Q: A lone cysteine sits amid the largely hydrophobic helices of this binding site. What protein does it belong to?

A: A SKP1-like protein from flowering plants, possibly just one domain of it. These binding outcomes and structures are all predictions, with no measured affinities behind them.

Q: The target sequence is: MSSRKITLKSSDGETFEVEEAVALESQTIKHMIEDDCADNGIPLPNVTSKILSKVIEYCKKHVETPKAEDRVASTDEELKNWDLEFVKVDQATLFDLILAANYLNIKSLLDLTCQTVADMIKGKTPEEIRKTFNIKNDFTPEEEEEVRRENQWAFE

The starting nanobody, numbered sequentially rather than by an antibody scheme, is: EVQLVESGGGLVQPGGSLRLSCAASGGFGNILFMGWFRQAPGKEREFVAAIFILGGITAYADSVKGRFTISADNSKNTAYLQMNSLKPEDTAVYYCAKLDIYGRMDWGQGTLVTVSS

Modelled complex:
């Protein structure tokens, strides 16, 4: 049997069934599987279904990349181009992918998304950067504290 | 509130080294990256280096790659820029910067680095 299925549960209640090989791209999920914590699905309480579906898409593509015997620079170029299209998303989605990749310990996804942010900044003036990230300067102390609490999970 | 406290600038001979420091007074929570930009006289502010607090990923401008190394010490909430093999064209005001998960970019007051014989 070439495929064992792992069930993942997003923060907003959707379930995703993935091949074990795809799930193992995440060190975090791998540890849960090793601890026998996958019996009733693995809850991911801080990753929405929107973001989890994109993470799964990334992991599937990177696991499915063939080991063809003539694997050459053209195959690596195709994956690189796929990655470039994958990160053509809005800023909020990009930041959410960074948080999810770190939480799920998916090094290649974290590298890709962080590099994308770095590329968005290179060669830009501070004013251009503010426009690129739609930066807001006017959070109240209460708003800052609430968002800090909501995102604390990503920094633990 | 988070403030960026910069130190480490100064005057140095070509080929010399300096280490810049930037401490985030409110800690690294909610910060995606810490980094430096620089502004030479008569030029626009340009990116130098960044370190992503999550995962430790680094990025460098091509003009400094191999000579500058950015790092972070999470226990001290401080980022460091080690600048080696300094050249006269590295002369600039260096601004520490942070980008948080809200998309806000905040800046330090800047530290002058002068490379001259």
């Amino acid at each position: 049997m070439s495929s064992r299925k792992i069930t993942l549960k997003s923060s907003d209640g959707e379930t995703f069934e993935v091949e074990e090989a795809v799930a193992l791209e995440s060190q975090t999920i791998k540890h849960m599987i090793e601890d026998d914590c996958a019996d009733n699905g693995i809850p991911l309480p801080n990753v929405t279904s929107k973001i989890l579906s994109k993470v799964i898409e990334y992991c599937k593509k990177h696991v499915e990349t063939p080991k063809a015997e003539d694997r050459v620079a053209s195959t690596d170029e195709e994956l690189k181009n796929w990655d470039l299209e994958f990160v053509k998303v809005d800023q909020a989605t990009l930041f959410d992918l960074i948080l999810a990749a770190n939480y799920l310990n998916i090094k290649s996804l974290l590298d890709l998304t962080c590099q994308t942010v770095a590329d968005m900044i290179k060669g830009k003036t501070p004013e251009e950067i503010r426009k690129t990230f739609n930066i807001k300067n006017d959070f109240t102390p209460e708003e800052e504290e609430e968002v800090r609490r909501e995102n604390q999970w990503a920094f633990e | 509130e988070v403030q960026l406290v910069e130190s480490g600038g100064g005057l140095v001979q070509p080929g010399g080294s300096l280490r810049l420091s930037c401490a985030a007074s409110g800690g690294f929570g909610n910060i995606l990256f810490m980094g430096w930009f620089r502004q030479a006289p008569g030029k626009e502010r340009e990116f130098v280096a960044a370190i992503f607090i999550l995962g430790g990923i680094t990025a460098y401008a091509d003009s400094v790659k191999g000579r500058f190394t950015i790092s972070a010490d999470n226990s001290k909430n401080t980022a460091y820029l080690q600048m080696n093999s300094l050249k006269p064209e590295d002369t600039a005001v260096y601004y520490c910067a942070k980008l948080d998960i809200y998309g806000r970019m905040d800046w330090g007051q800047g530290t002058l680095v002068t490379v001259s014989s």

What does the nanobody mutant Phe28→His/Phe52→Tyr do?

A: Phe28 in CDR1 grazes target Phe155, while Phe52 in CDR2 rests on target Cys114 and Val117. The pair is predicted to be deleterious. The pose shifts, His28 finds no steady partner, and Tyr52 trades target Val117 for Leu110. Its hydroxyl may suit this nonpolar patch poorly, though either change could be responsible.

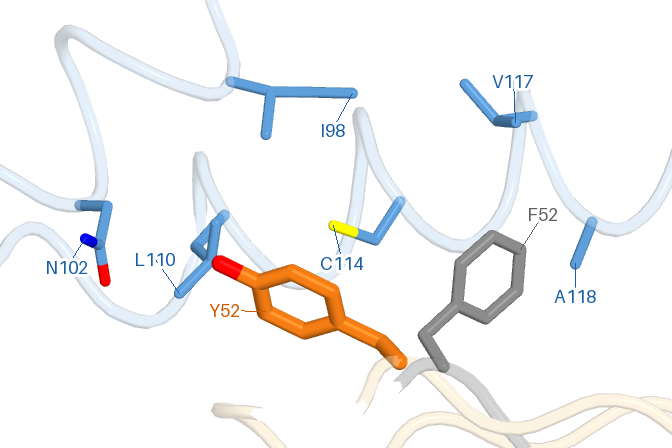
Phe52→Tyr near target Leu110, Cys114 and Val117, with the old side chain gray, the new one orange and target residues blue. Only one of the repeated predictions is pictured each time, with dashes for its possible hydrogen bonds; the text follows the consensus of the predictions, so the two can differ.

Q: And Phe28→Thr alone?

A: Removing the ring that grazes target Phe155 is predicted to be neutral. Thr28 makes no lasting contact, so that touch probably matters little. The starting nanobody remains the working design.

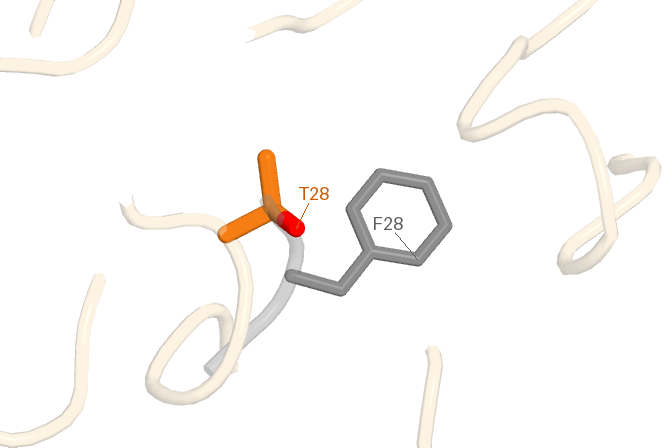
Phe28→Thr, with no target residue near enough to draw.

Q: What about Ile31→Arg/Leu99→Met?

A: Ile31 in CDR1 brushes target Phe155, and the binder's Leu99 in CDR3 leans on target Phe133. The mutant comes out level in the prediction and is not kept. Both contacts persist, suggesting that methionine substitutes for leucine while arginine stays peripheral.

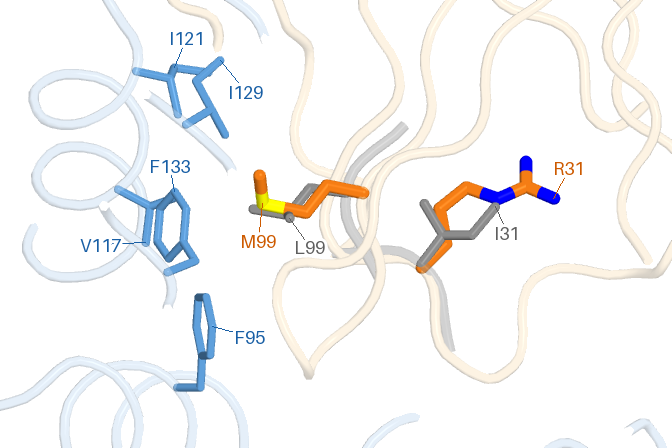
Ile31→Arg/Leu99→Met, with target Phe95, Val117 and Phe133.

Q: How does Gly55→Leu fare?

A: Gly55 in CDR2 lies lightly against target Asn102, Lys107 and Leu110. Leucine is predicted to diminish binding sharply, and no reliable pose emerges. There may be no room for it, or the loop may need glycine's backbone freedom.

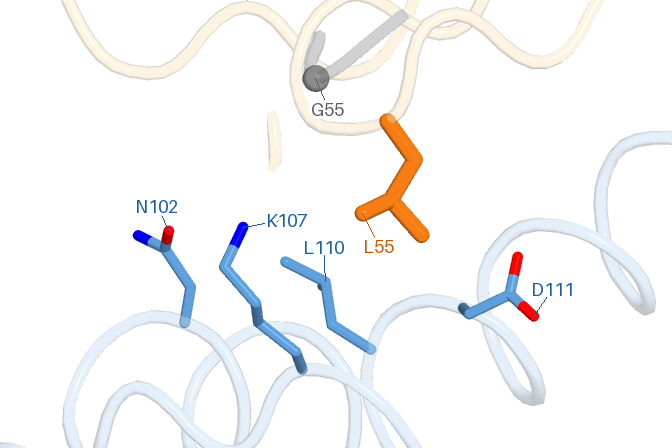
Gly55→Leu beside target Asn102, Lys107 and Leu110.

Q: And Phe52→Val/Ala59→Leu?

A: Phe52 covers target Cys114 and Val117, and Ala59, also in CDR2, just reaches target Ala118. This mutant comes out behind in the prediction. Val52 meets target Cys114 and Ala118, while Leu59 spreads over Ala118, Ile121 and Lys122. Framework Glu44 leaves target Thr125, but the contacts offer no clear explanation.

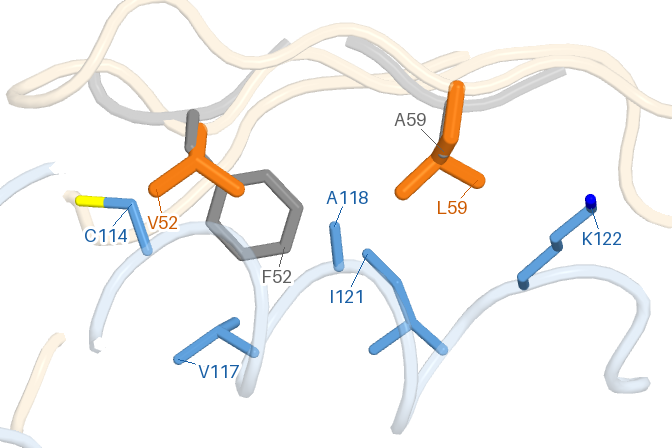
Phe52→Val/Ala59→Leu, with target Cys114, Ala118, Ile121 and Lys122.

Q: What happens with Ile101→Tyr/Met105→Leu in CDR3?

A: Ile101 touches the target's Leu99, Asn151 and Phe155, and Met105 its Ile129. The pair is predicted to be beneficial and enters the working design. Tyr101 lies across target Phe95, Ile98 and Leu99, whereas Leu105 only skims Ile135. Binder Asp62 also gains a salt bridge to target Lys122. A broad ring plausibly suits that hydrophobic patch, but the changes share the credit.

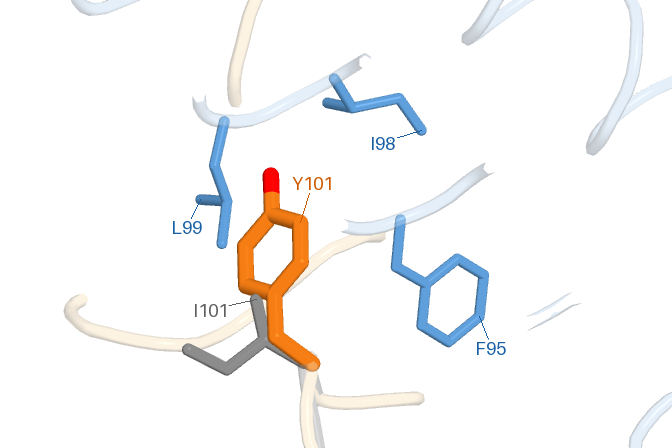
Ile101→Tyr against target Phe95, Ile98 and Leu99.

Q: What of Gly55→Tyr/Gly103→Trp?

A: Gly55 skirts target Lys107 and Leu110, and Gly103 in CDR3 skirts target Phe95 and Ile135. The pair is predicted to be very harmful, leaving no dependable pose. Bulk at position 55 could suffice, as with leucine, so tryptophan's part is unknown.

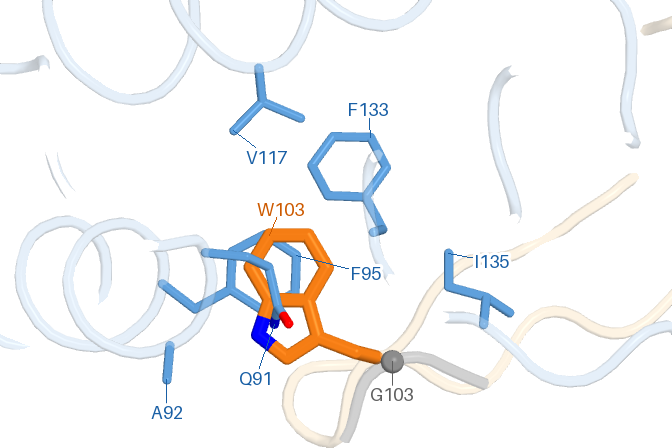
Gly103→Trp among target Gln91, Phe95, Phe133 and Ile135.

Q: And Leu32→Tyr/Leu99→Lys?

A: Leu32 in CDR1 nestles against target Phe95, Ile98 and Val117, while binder Leu99 now only brushes target Phe95 and Ile135. The mutant falls far behind in the prediction, with no trustworthy pose. Crowding by tyrosine or burial of lysine's charge could each disrupt this oily region.

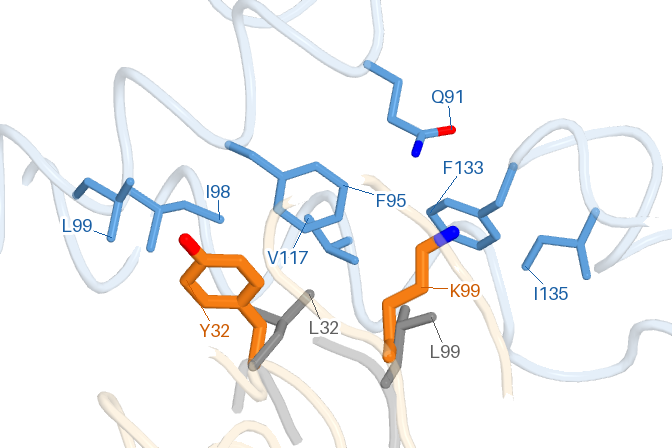
Leu32→Tyr/Leu99→Lys, with target Phe95, Ile98, Val117 and Phe133.

Q: How about Ala59→Gly/Asp106→Leu?

A: Ala59 grazes target Ala118, and Asp106 in CDR3 has no steady target partner. Together the changes are predicted to be strongly deleterious. Neither new residue holds a contact, so the interface explains little; the nanobody's own loop shapes may suffer.

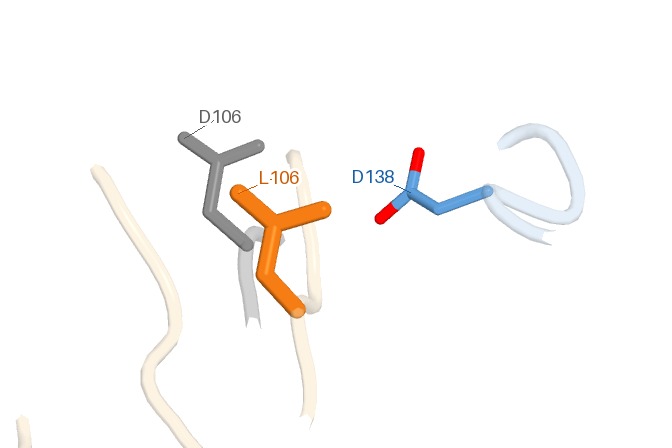
Asp106→Leu near target Asp138.

Q: What does Ala50→Pro/Leu54→Trp do in CDR2?

A: Ala50 lightly touches target Ile121, and Leu54 sits on target Asn102. Predicted binding diminishes greatly. Trp54 additionally reaches target Leu110 and Phe155, but Pro50 has no stable contact and binder Tyr101 loses target Ile98. Proline may distort the strand, or tryptophan may displace its neighbors.

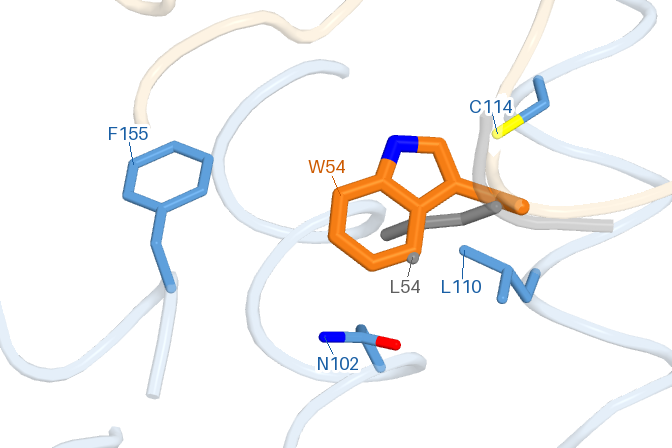
Leu54→Trp, with target Asn102, Leu110 and Phe155.

Q: And Leu32→Ile/Leu99→Phe?

A: Leu32 contacts target Phe95, Ile98 and Val117, and binder Leu99 skims target Phe95 and Ile135. The pair is predicted to be harmless, without gain, so the working design stands. Ile32 retains only target Phe95, while Phe99 engages target Phe95 and Phe133. Lost and added hydrophobic packing may cancel.

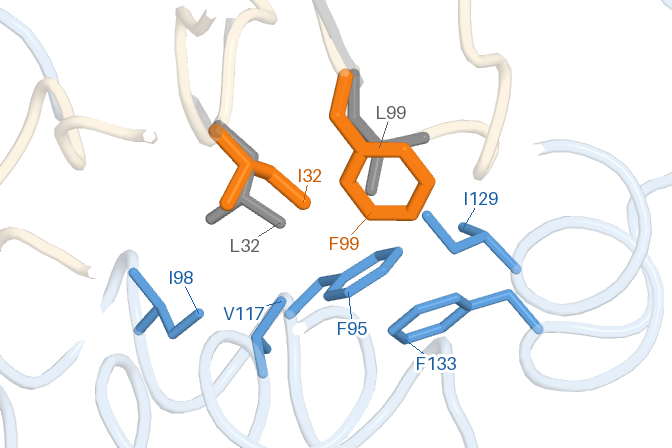
Leu32→Ile/Leu99→Phe, with target Phe95, Ile98, Val117 and Phe133.

Q: What about Gly103→Ser?

A: The glycine makes only glancing contact with target Phe95 and Ile135. Serine is predicted to boost binding and joins the working design. It hydrogen-bonds to target Gln91 and the backbone of Phe133, and binder Leu105 settles onto target Ile135. A side chain here probably fills spare room and steadies the loop.

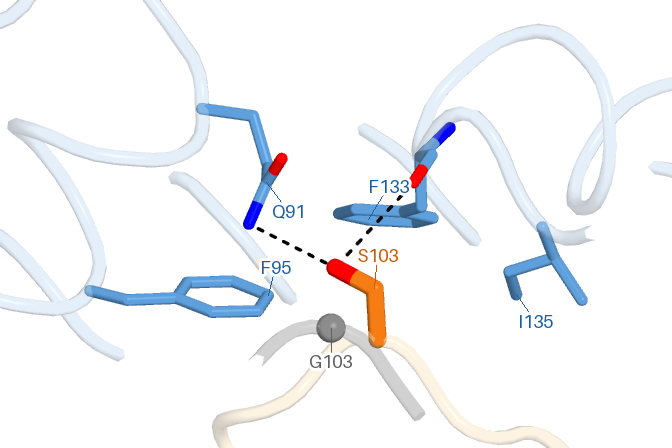
Gly103→Ser beside target Gln91, Phe95, Phe133 and Ile135.

Q: How does Phe52→Val/Tyr102→Ser turn out?

A: Phe52 covers target Cys114, Val117 and Ala118, while Tyr102 in CDR3 has no steady contact at this stage. The mutant comes out ahead in the prediction, and both changes are kept. Val52 holds the same partners, Ser102 tucks against target Phe139 and Val147, and binder Asn30 gains target Val147, Arg148 and a hydrogen bond to Asn151. Smaller side chains may allow closer seating. Valine's own share is uncertain, given its poorer showing alongside Leu59.

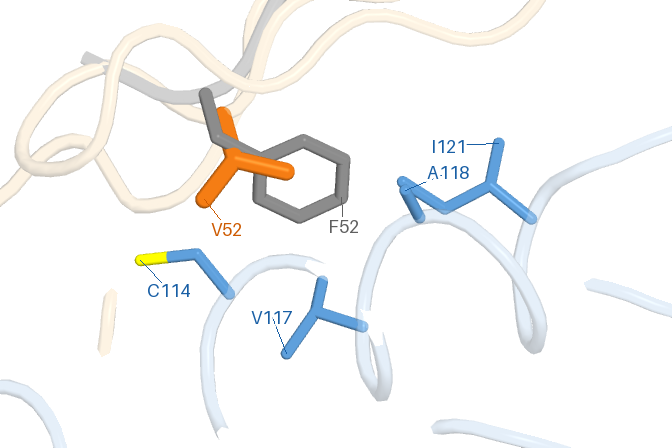
Phe52→Val against target Cys114, Val117 and Ala118.

Q: And Ser103→Ile?

A: Ser103 hydrogen-bonds to target Gln91 and the backbones of Phe133 and Lys136. Isoleucine is predicted to be neutral, so serine stays. Ile103 presses against target Phe95, Phe133 and Ile135, apparently making up for the lost hydrogen bonds with nonpolar contact.

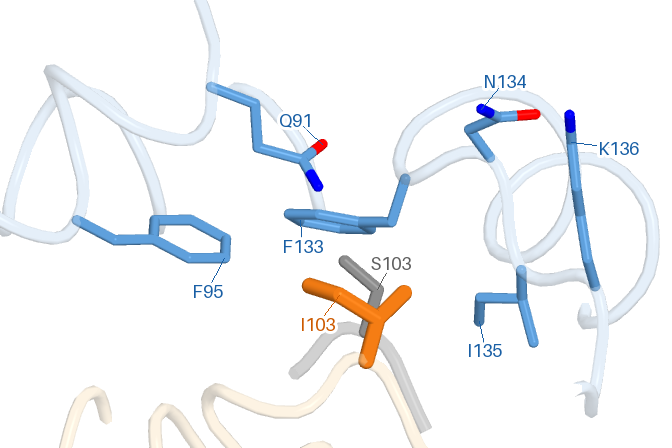
Ser103→Ile, with target Gln91, Phe95, Phe133 and Ile135.

Q: What does Tyr101→Lys do?

A: Tyr101 spans the target's Phe95, Ile98, Leu99 and Phe155. Lysine is predicted to be harmful and is dropped. It keeps only Phe95, the pose moves, and binder Asn30 loses its hold on target Val147, Arg148 and Asn151. A slender, charged chain seems a poor cover for this hydrophobic surface.

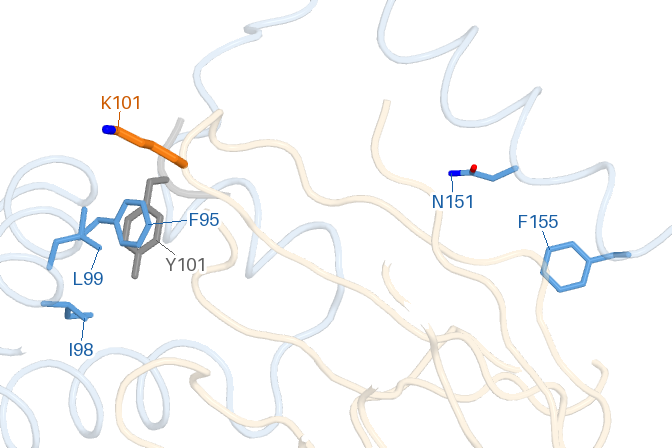
Tyr101→Lys, with target Phe95, Ile98, Leu99 and Phe155.

Q: And Phe28→Leu/Leu99→Ile?

A: Phe28 brushes target Phe155, and binder Leu99 rests on target Phe133. Predicted binding is essentially unchanged, and neither change is kept. Leu28 remains marginal, while Ile99 touches target Phe133 and Ile135, again suggesting that various hydrophobic shapes fit there.

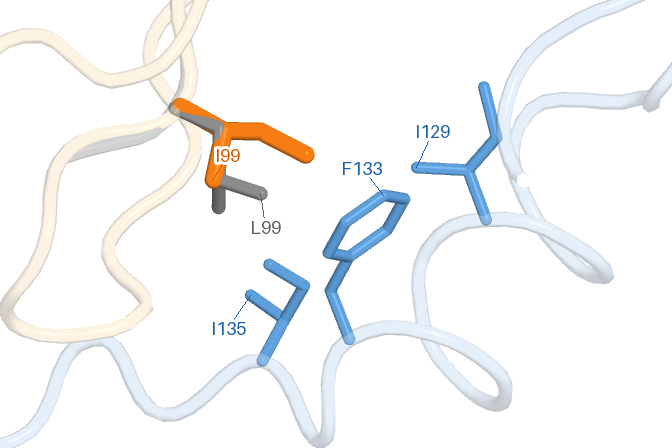
Leu99→Ile, with target Ile129, Phe133 and Ile135.

Q: Which design is best overall?

A: The one carrying Phe52→Val/Ile101→Tyr/Tyr102→Ser/Gly103→Ser/Met105→Leu. It comes out far ahead of the start in the prediction, with a confidently modelled interface.

Its sequence is: EVQLVESGGGLVQPGGSLRLSCAASGGFGNILFMGWFRQAPGKEREFVAAIVILGGITAYADSVKGRFTISADNSKNTAYLQMNSLKPEDTAVYYCAKLDYSSRLDWGQGTLVTVSS

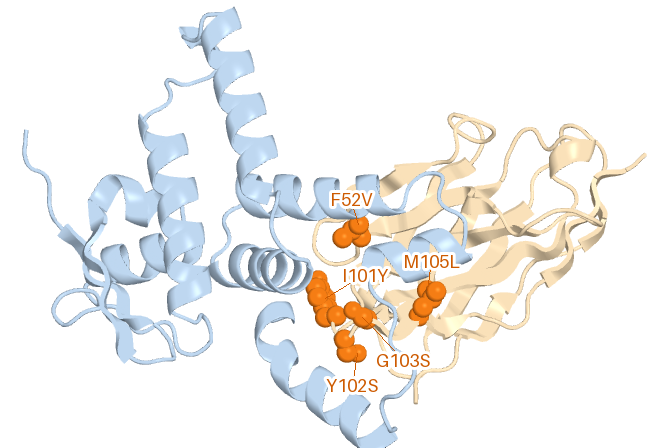
The final complex, with the target pale blue, the binder pale orange and side chains that differ from the start as orange spheres.

Q: What does this target want from a binder?

A: The predictions favor nonpolar cover for its helices: tyrosine at binder position 101 over target Phe95, Ile98, Leu99 and Phe155, hydrophobic side chains at binder 32 and 99 near target Phe95 and Phe133, and valine or phenylalanine at binder 52 on target Cys114. Binder Phe33 and Phe47 cover target Ile121.

Around that core, the models favor a small residue at binder 102, serine or isoleucine at 103, and polar anchors from binder Asn30, Asp62 and Arg104 to target Asn151, Lys122 and Glu144, respectively. Binder position 28 appears forgiving.

They disfavor bulk in place of binder Gly55 and lysine at 101. On the weaker evidence of paired changes, they also argue against Tyr32 with Lys99, Pro50 with Trp54, and replacing Ala59.